A nanobody against a Pseudomonas DUF3077 protein, edit by edit

A leucine on the face of a helix sits at the middle of this site, with a glutamate one turn before it and a histidine one turn after. The target is a DUF3077 domain-containing protein from Pseudomonas, possibly just one domain of it, and the binder is a nanobody. All structures and outcomes here are computed, and none has been checked by experiment.

Target sequence: MKLKTTGVATFACDTPKGKVELLRVMPGLAAEEVLQDVVKMLSCMTELTRRAMARPDDVEVLMRSGYYLNGMAKALVEDLLLGLHGESGATAH

Starting nanobody: DVQLVESGGGLVQPGGSLRLSCAASESISSYLYMAWYRQGPGEQRELVAVIWDSGRQNYADSVKGRFTISRDNAKNMVYLLMSNLRPEDTAVYYCNRPGQKPWGQGTQVTVSS

Co-folded model of the target and the binder:
């Protein structure tokens, strides 16, 4: 697959003073590998949510972990969407 | 086919400014993002800036702090304000939206003494 990340999308994390761009997608990552990792992140978020419902004492740490995974997964997908039109100019005439 | 027409390019000196415009043939408010790309001679197109439907903006490192993307939904316009221009910013600039099929003609920006 020719599609690669652009490196432009970021994860903006909430802070008391507003959103801060905490992490950026690295450029040049192969789309298929990135999407496989996104699927794994979504699976992890599903499990974190399930455990949070079952373990009241751990809810905060489990949900906080899911928050960061969600932010990273979203940034990766956003970055790949931007890359769909950044491939070789020979096909975009 | 949705038409995106770029304009506003020209010849400027290093350190100068330009404002590029992108006129869309239909409403841009429903698109997840609008973006600017650029391409130098013999180079691949590279992403320069994106504005998301939320209003959030992202920029390539090479232009961050110098370029600003914006939009005017009432006029179906997207803009790229370029400041402190450098010779390496010389390229044809294109605007884009999700699912854009053909690229427009672009607008040439040349930064030279």
């Amino acid at each position: 697959m020719k599609l690669k990340t652009t490196g432009v999308a970021t994860f903006a994390c909430d802070t008391p003073k507003g959103k801060v761009e905490l992490l950026r997608v690295m450029p040049g990552l192969a789309a298929e590998e990135v999407l496989q990792d996104v699927v794994k992140m979504l699976s992890c978020m599903t499990e974190l949510t399930r455990r949070a419902m079952a373990r009241p004492d751990d809810v905060e740490v489990l949900m906080r972990s899911g928050y960061y995974l969600n932010g990273m997964a979203k940034a990766l997908v956003e970055d790949l969407l931007l890359g769909l039109h950044g491939e070789s100019g020979a096909t975009a005439h | 086919d949705v038409q995106l027409v770029e304009s506003g390019g020209g010849l400027v000196q290093p350190g100068g400014s330009l404002r590029l415009s992108c006129a869309a043939s239909e409403s841009i408010s429903s698109y997840l993002y609008m973006a600017w790309y650029r391409q130098g001679p013999g180079e691949q197109r590279e992403l320069v800036a994106v504005i998301w439907d939320s209003g959030r903006q992202n920029y390539a490192d090479s232009v961050k702090g110098r370029f600003t993307i914006s939009r005017d939904n009432a006029k179906n316009m997207v803009y790229l304000l370029m400041s402190n221009l450098r010779p390496e910013d010389t390229a044809v600039y294109y605007c884009n939206r999700p699912g854009q099929k053909p690229w427009g003609q672009g607008t040439q920006v040349t930064v030279s003494s």

Numbering runs sequentially along each chain and follows no antibody scheme. In the starting model that leucine, the target's L82, lies against the binder's Y33, L47, V50 and W52, while the binder's Y37 hydrogen bonds to its backbone. The binder's R56, D61 and K64 form salt bridges with the target's E78, R24 and E21, respectively. Each variant is made from the running best and compared with it.

The first variant changes Y to I at position 33 in CDR1 and W to H at position 52 in CDR2, and predicted affinity is about the same. I33 keeps the tyrosine's contact with the target's L82 and adds L81, but H52 only grazes the target's E78, where the tryptophan covered both E78 and L82. The binder shifts, bringing its Y37 onto the target's H85 and its R56 onto the target's T10 and A12. Gains and losses may cancel, and the starting design stays the running best.

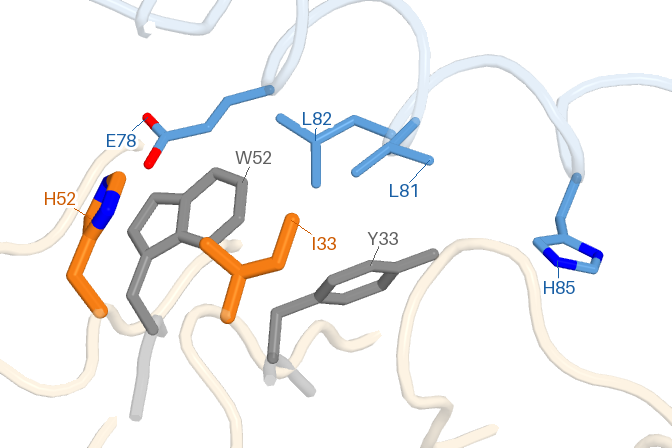
Y to I at position 33 and W to H at position 52, with old side chains in gray, new ones in orange and the target's E78, L81, L82 and H85 in blue. Dashes in these pictures mark polar contacts in a single prediction; the discussion ignores those that don't recur across predictions.

Changing Y to F at position 33 along with N to T at position 96, in CDR3, is expected to help. F33 still rests on the target's L82 and now also on H85. Where N96 hardly reached that histidine, T96 lies against it and makes a hydrogen bond. The binder's Y37 meets it too, and a backbone hydrogen bond to it passes from the binder's G99 to R97. A closer fit around the histidine is the likely benefit, and both edits are carried forward.

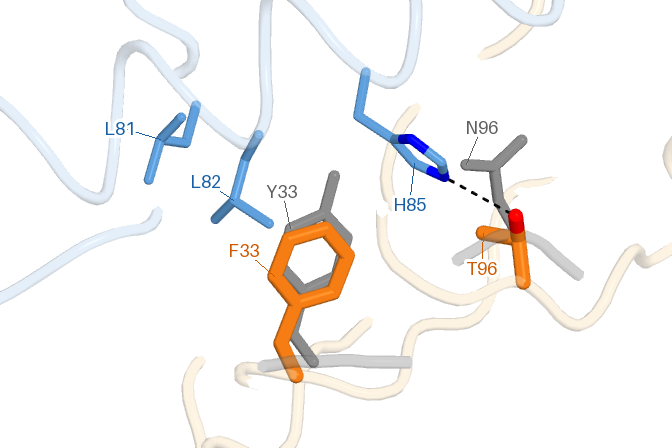
Y to F at position 33 and N to T at position 96, beside the target's L81, L82 and H85.

Three CDR2 edits come together, D to K at position 53, S to D at position 54 and Y to T at position 59, and the calculation favors them. Neither residue at 53 has a lasting contact, D54 just reaches the target's K74, and position 59 skims the target's V8 before and after. The target's E21 trades its salt bridge with the binder's K64 for a hydrogen bond from N58. An acid near a lysine is plausibly useful, but no edit can be singled out. All three join the running best.

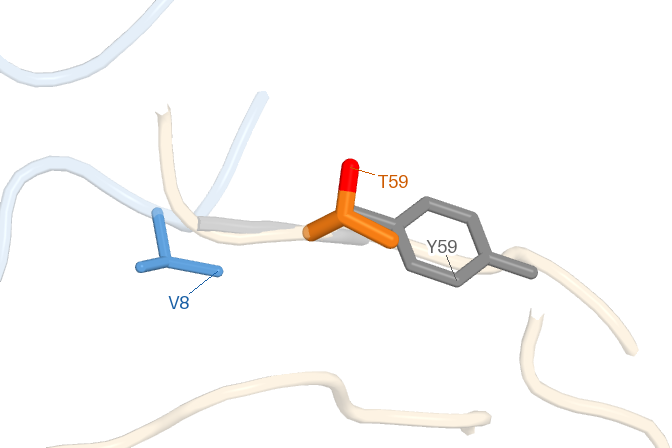
Y to T at position 59, with the target's V8.

With F to Y at position 33 and T to Y at position 59, predicted affinity is lower. Y33 holds the target's L82 but lacks the phenylalanine's contact with H85, and Y59 is as marginal to the target's V8 as the threonine was. The binder's K64 regains its salt bridge, while its R45 loses a hydrogen bond to the backbone of the target's G86. A looser hold on the end of the helix may be the cost, and neither edit is kept.

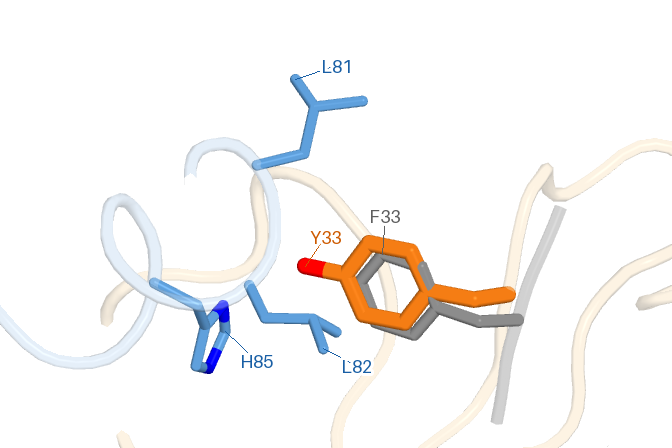
F to Y at position 33, near the target's L81, L82 and H85.

A single edit in CDR1, M to V at position 34, is favored by the calculation. Neither side chain has a steady contact with the target, so the contacts do not explain the result. This position usually points into the nanobody's core, and valine might subtly adjust how the neighboring F33 is presented, though that is conjecture. V34 is carried forward.

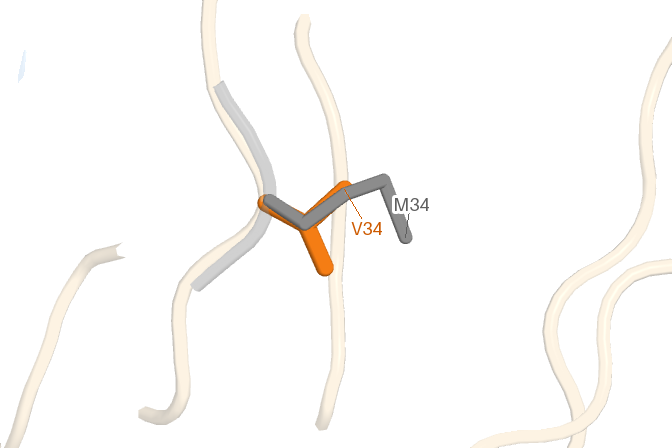
M to V at position 34, with no target residue near enough to draw.

Pairing F to Y at position 33 with T to N at position 96 is expected to hurt a great deal. Y33 keeps the contacts with the target's L82 and H85 and even hydrogen bonds to the histidine, but N96 gives up the threonine's bond to it. The backbone bond from the binder's R97 also goes, as do the bonds from its R45 to the target's G86 and G89, and its K64 nears the like charge of the target's R24. The tyrosine's new bond apparently cannot compensate, and the variant is dropped.

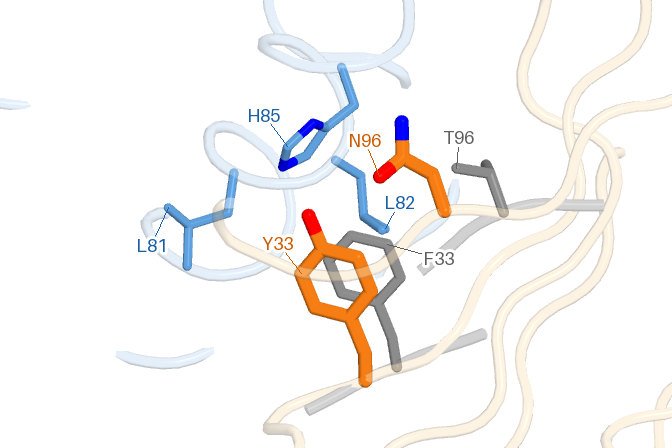
F to Y at position 33 and T to N at position 96, with the target's L81, L82 and H85.

In CDR2, V to I at position 50 with D to E at position 54 gives much lower predicted affinity. I50 sits on the target's L82 just as valine did, and the binder's F33 picks up L81. E54 comes close to the target's E78, whereas the shorter aspartate only brushed K74. Repulsion between the acids or crowding at the leucine could be responsible. The running best is unchanged.

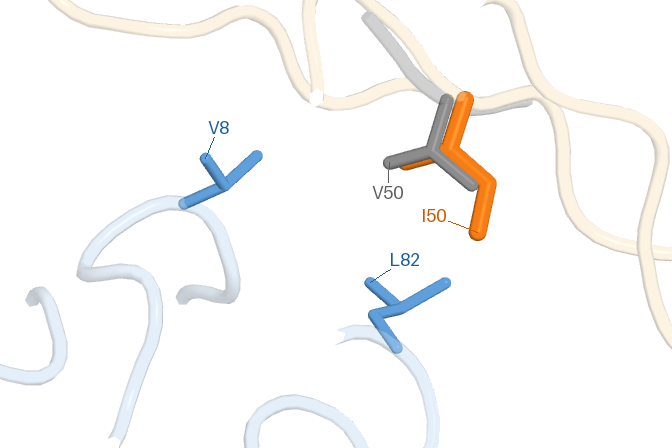
V to I at position 50, alongside the target's V8 and L82.

The next variant combines N to T at position 58 in CDR2 with R to L at position 97 and P to M at position 102 in CDR3, and it is strongly disfavored. In the running best, N58 touches the target's V8 and hydrogen bonds to T10 and E21, the backbone of R97 bonds to the target's H85, and P102 lies on the target's T91 and A92. The variant cannot be placed reliably on the target, so there are no new contacts to interpret, and it is set aside.

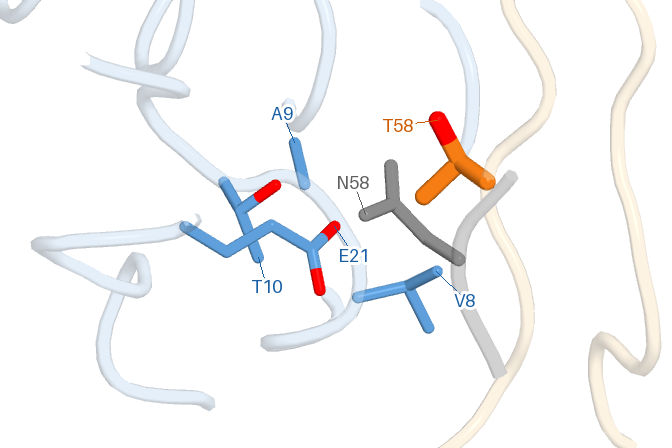
N to T at position 58, with the target's V8, A9, T10 and E21.

D to E at position 54 together with N to F at position 58 lowers predicted affinity sharply. Again no trustworthy pose emerges. Phenylalanine cannot make the asparagine's hydrogen bonds to the target's T10 and E21, which may matter more than the faint contact of D54 with the target's K74, although the longer acid could carry its own penalty. Both edits are discarded.

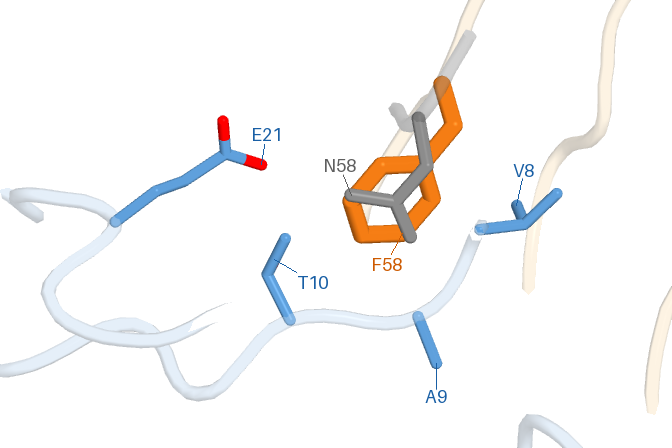
N to F at position 58, near the target's V8, A9, T10 and E21.

A variant with R to S at position 56 in CDR2 and T to N at position 96 is expected to hurt badly. The edits remove the arginine that pairs with the target's E78 and the threonine that bonds to H85. The modelled complex is too uncertain to say what replaces them, but weakening two separate holds on the helix is a plausible cause. The running best stands.

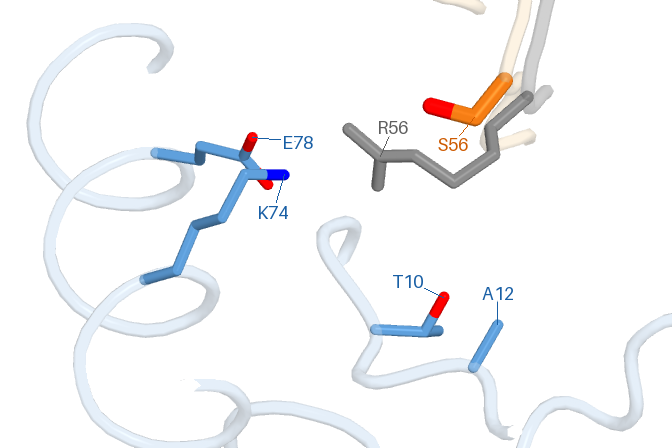
R to S at position 56, with the target's T10, A12, K74 and E78.

N to Y at position 58 plus T to H at position 96 is heavily disfavored by the calculation. Y58 touches the target's V8 without the bonds to T10 and E21, and H96 leans on the target's H85 without bonding to it. The binder moves: its F33 leaves the target's H85 for L81, and its R45 exchanges bonds to the target's G86 and G89 for a backbone bond with E87. Rings seem poor substitutes for these small polar groups, and neither is retained.

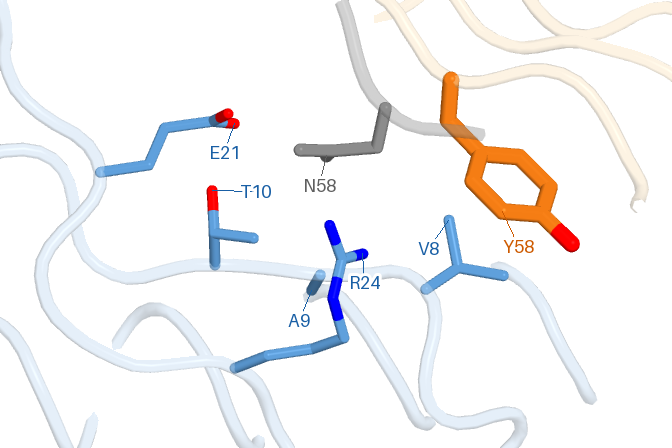
N to Y at position 58, among the target's V8, A9, T10, E21 and R24.

For D to E at position 54, R to S at position 56 and N to S at position 58, predicted affinity is far lower. E54 and S56 make no lasting contact, so the salt bridge to the target's E78 is gone. S58 preserves the contact with the target's V8 and the bond to T10, but not the bond to E21, which pairs with the binder's K64 instead. The serines may simply be too short, and the variant is not kept.

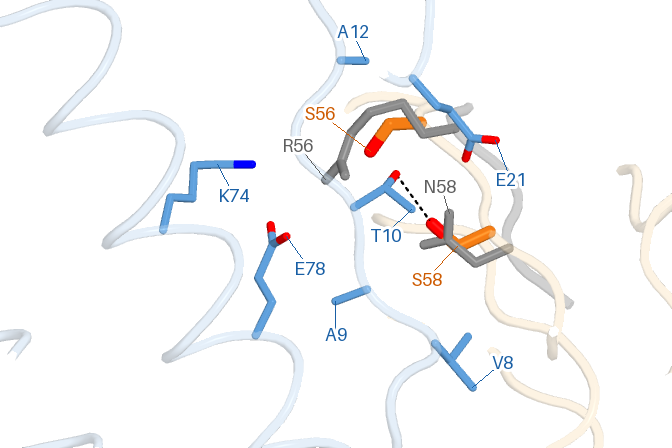
N to S at position 58 and R to S at position 56, with target residues including V8, T10, E21, K74 and E78.

Changing R to A at position 56 and N to E at position 58 is also expected to hurt greatly. A56 loses the salt bridge to the target's E78. E58 lies along the target's V8, A9 and T10 and bonds to both the side chain and backbone of T10, but it puts a negative charge near the target's E21 and E78. With the arginine gone as well, repulsion probably outweighs the added contacts. Neither edit is adopted.

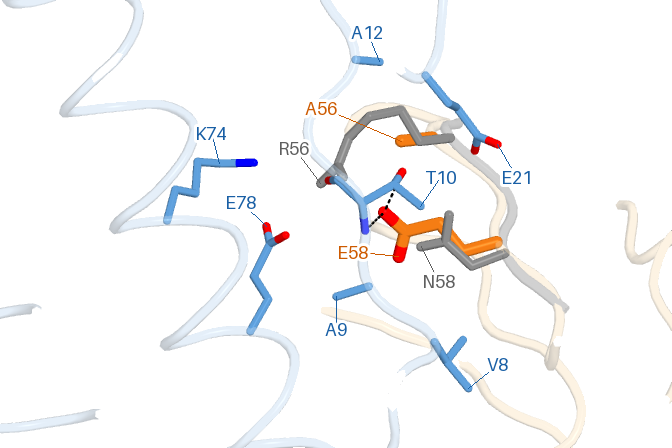
N to E at position 58 and R to A at position 56, with target residues including V8, A9, T10, E21 and E78.

On its own, P to E at position 98 in CDR3 is disfavored. Both residues only graze the target's H85, and the contacts offer no explanation. Proline may help hold the loop in shape next to the binder's T96 and R97, and it stays.

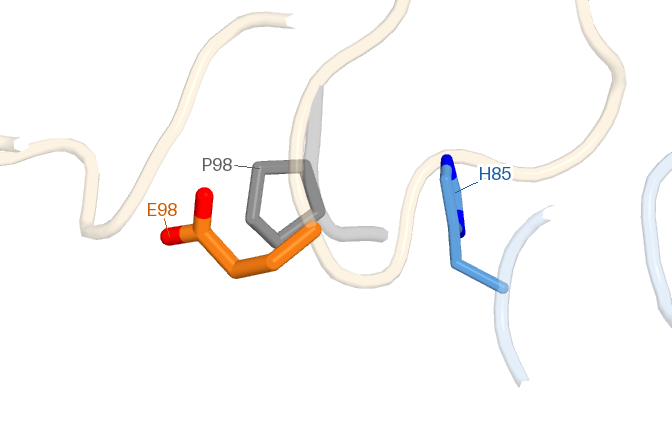
P to E at position 98, beside the target's H85.

With A to K at position 35 in CDR1 and T to D at position 59, predicted affinity falls a long way. The alanine scarcely met the target's L82, while K35 hydrogen bonds to the backbone of L82 and L84. Position 59 remains at the fringe of the target's V8. However, the target's H85 loses its contact with the binder's F33 and its bond from T96, and the binder's R45 releases the target's G89. The long lysine may disturb the fit around the histidine, though it is not tested alone. The variant is dropped.

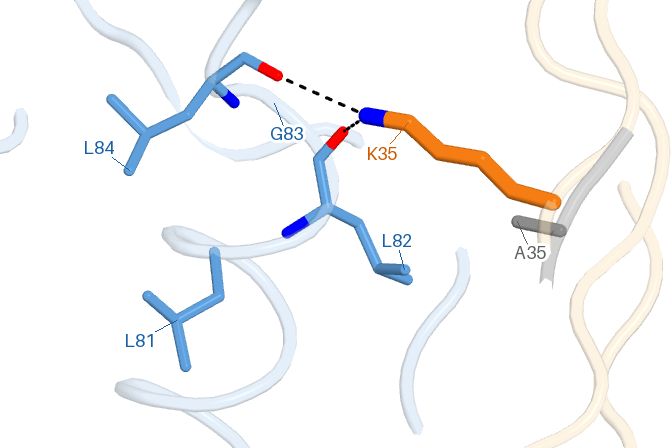
A to K at position 35, with the target's L81, L82, G83 and L84.

T to V at position 59 leaves predicted affinity essentially unchanged. Valine has much the same shape as threonine and makes the same glancing contact with the target's V8, which suggests that the hydroxyl matters little. The running best keeps T59.

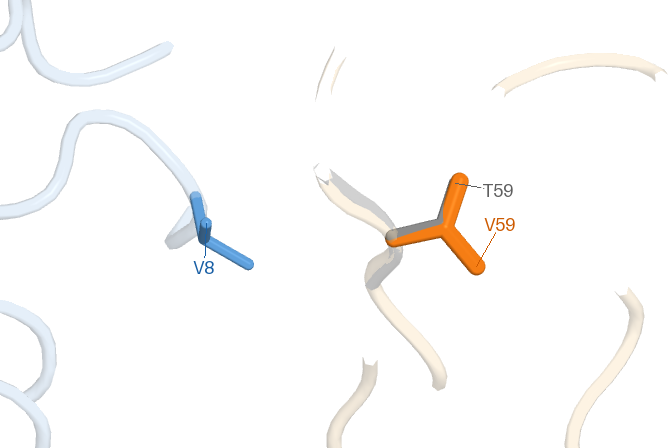
T to V at position 59, next to the target's V8.

N to M at position 58 with P to I at position 102 is strongly disfavored. M58 lies on the target's A9 and T10 but lacks the asparagine's hydrogen bonds, and I102 loses the proline's contact with the target's T91 and A92. The salt bridge from the binder's D61 to the target's R24 also disappears. Either edit could account for the outcome, and both are left behind.

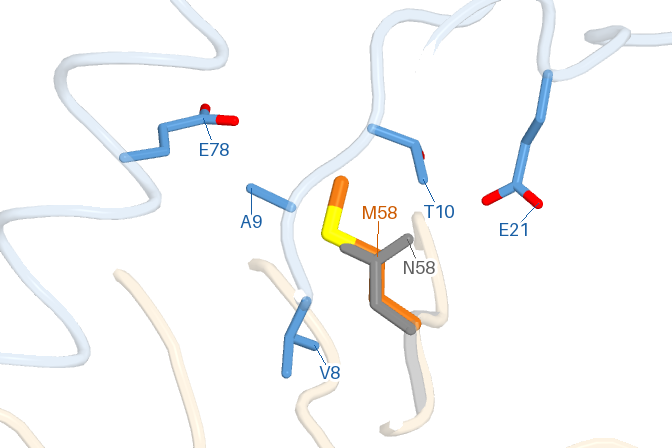
N to M at position 58, with the target's V8, A9, T10, E21 and E78.

Made alone, T to N at position 96 gives much lower predicted affinity. The hydrogen bond to the target's H85 dwindles to a faint touch, the binder's R97 loses its backbone bond to that histidine, and its R45 loses the bond to the target's G86. This isolates position 96, and suggests that the threonine both holds the histidine and steadies the bonds around it. T96 stays.

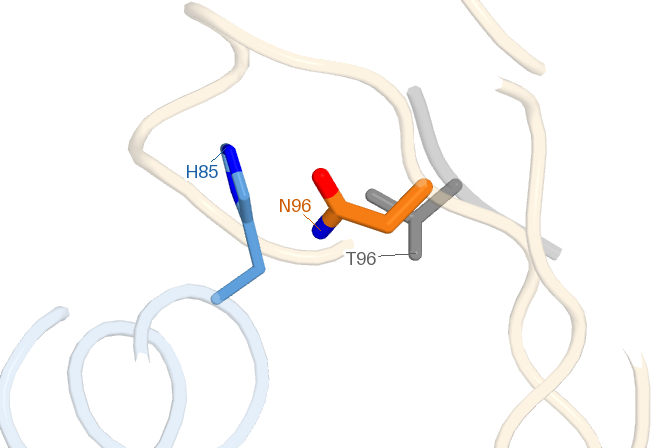
T to N at position 96, facing the target's H85.

The best design overall is the variant that introduced V34. It differs from the start by F33, V34, K53, D54, T59 and T96, its predicted affinity is far higher, and its interface is modelled with confidence.

Final nanobody: DVQLVESGGGLVQPGGSLRLSCAASESISSYLFVAWYRQGPGEQRELVAVIWKDGRQNTADSVKGRFTISRDNAKNMVYLLMSNLRPEDTAVYYCTRPGQKPWGQGTQVTVSS

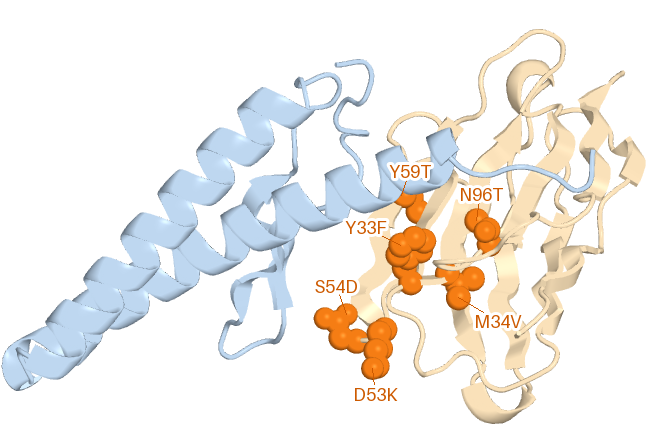
The whole final complex, with the target in pale blue, the binder in pale orange and the side chains that differ from the start as orange spheres.

The predictions favor a binder that covers the target's L82 with hydrophobic side chains and meets H85 with a well-placed hydrogen bond. The binder's F33, L47, V50 and W52 surround the leucine, while its F33, Y37, T96 and the backbone of R97 hold the histidine. Threonine at 96 has the clearest support. Single edits also favor valine over methionine at 34 and proline over glutamate at 98, although these make little or no contact. The binder's R45, Y94, P102 and W103 hold the target's tail, so the framework carries a good share of the interface.

On the polar side, the predictions favor keeping arginine at 56 opposite the target's E78 and a small, neutral amide at 58 between the target's T10 and E21. Every variant replacing either is strongly disfavored, though always with other edits present. Position 59 accepts threonine or valine. The things to avoid appear to be glutamates near the target's E21 and E78, bulky replacements for small hydrogen-bonding residues, and new contacts that come at the expense of the fit around the target's H85.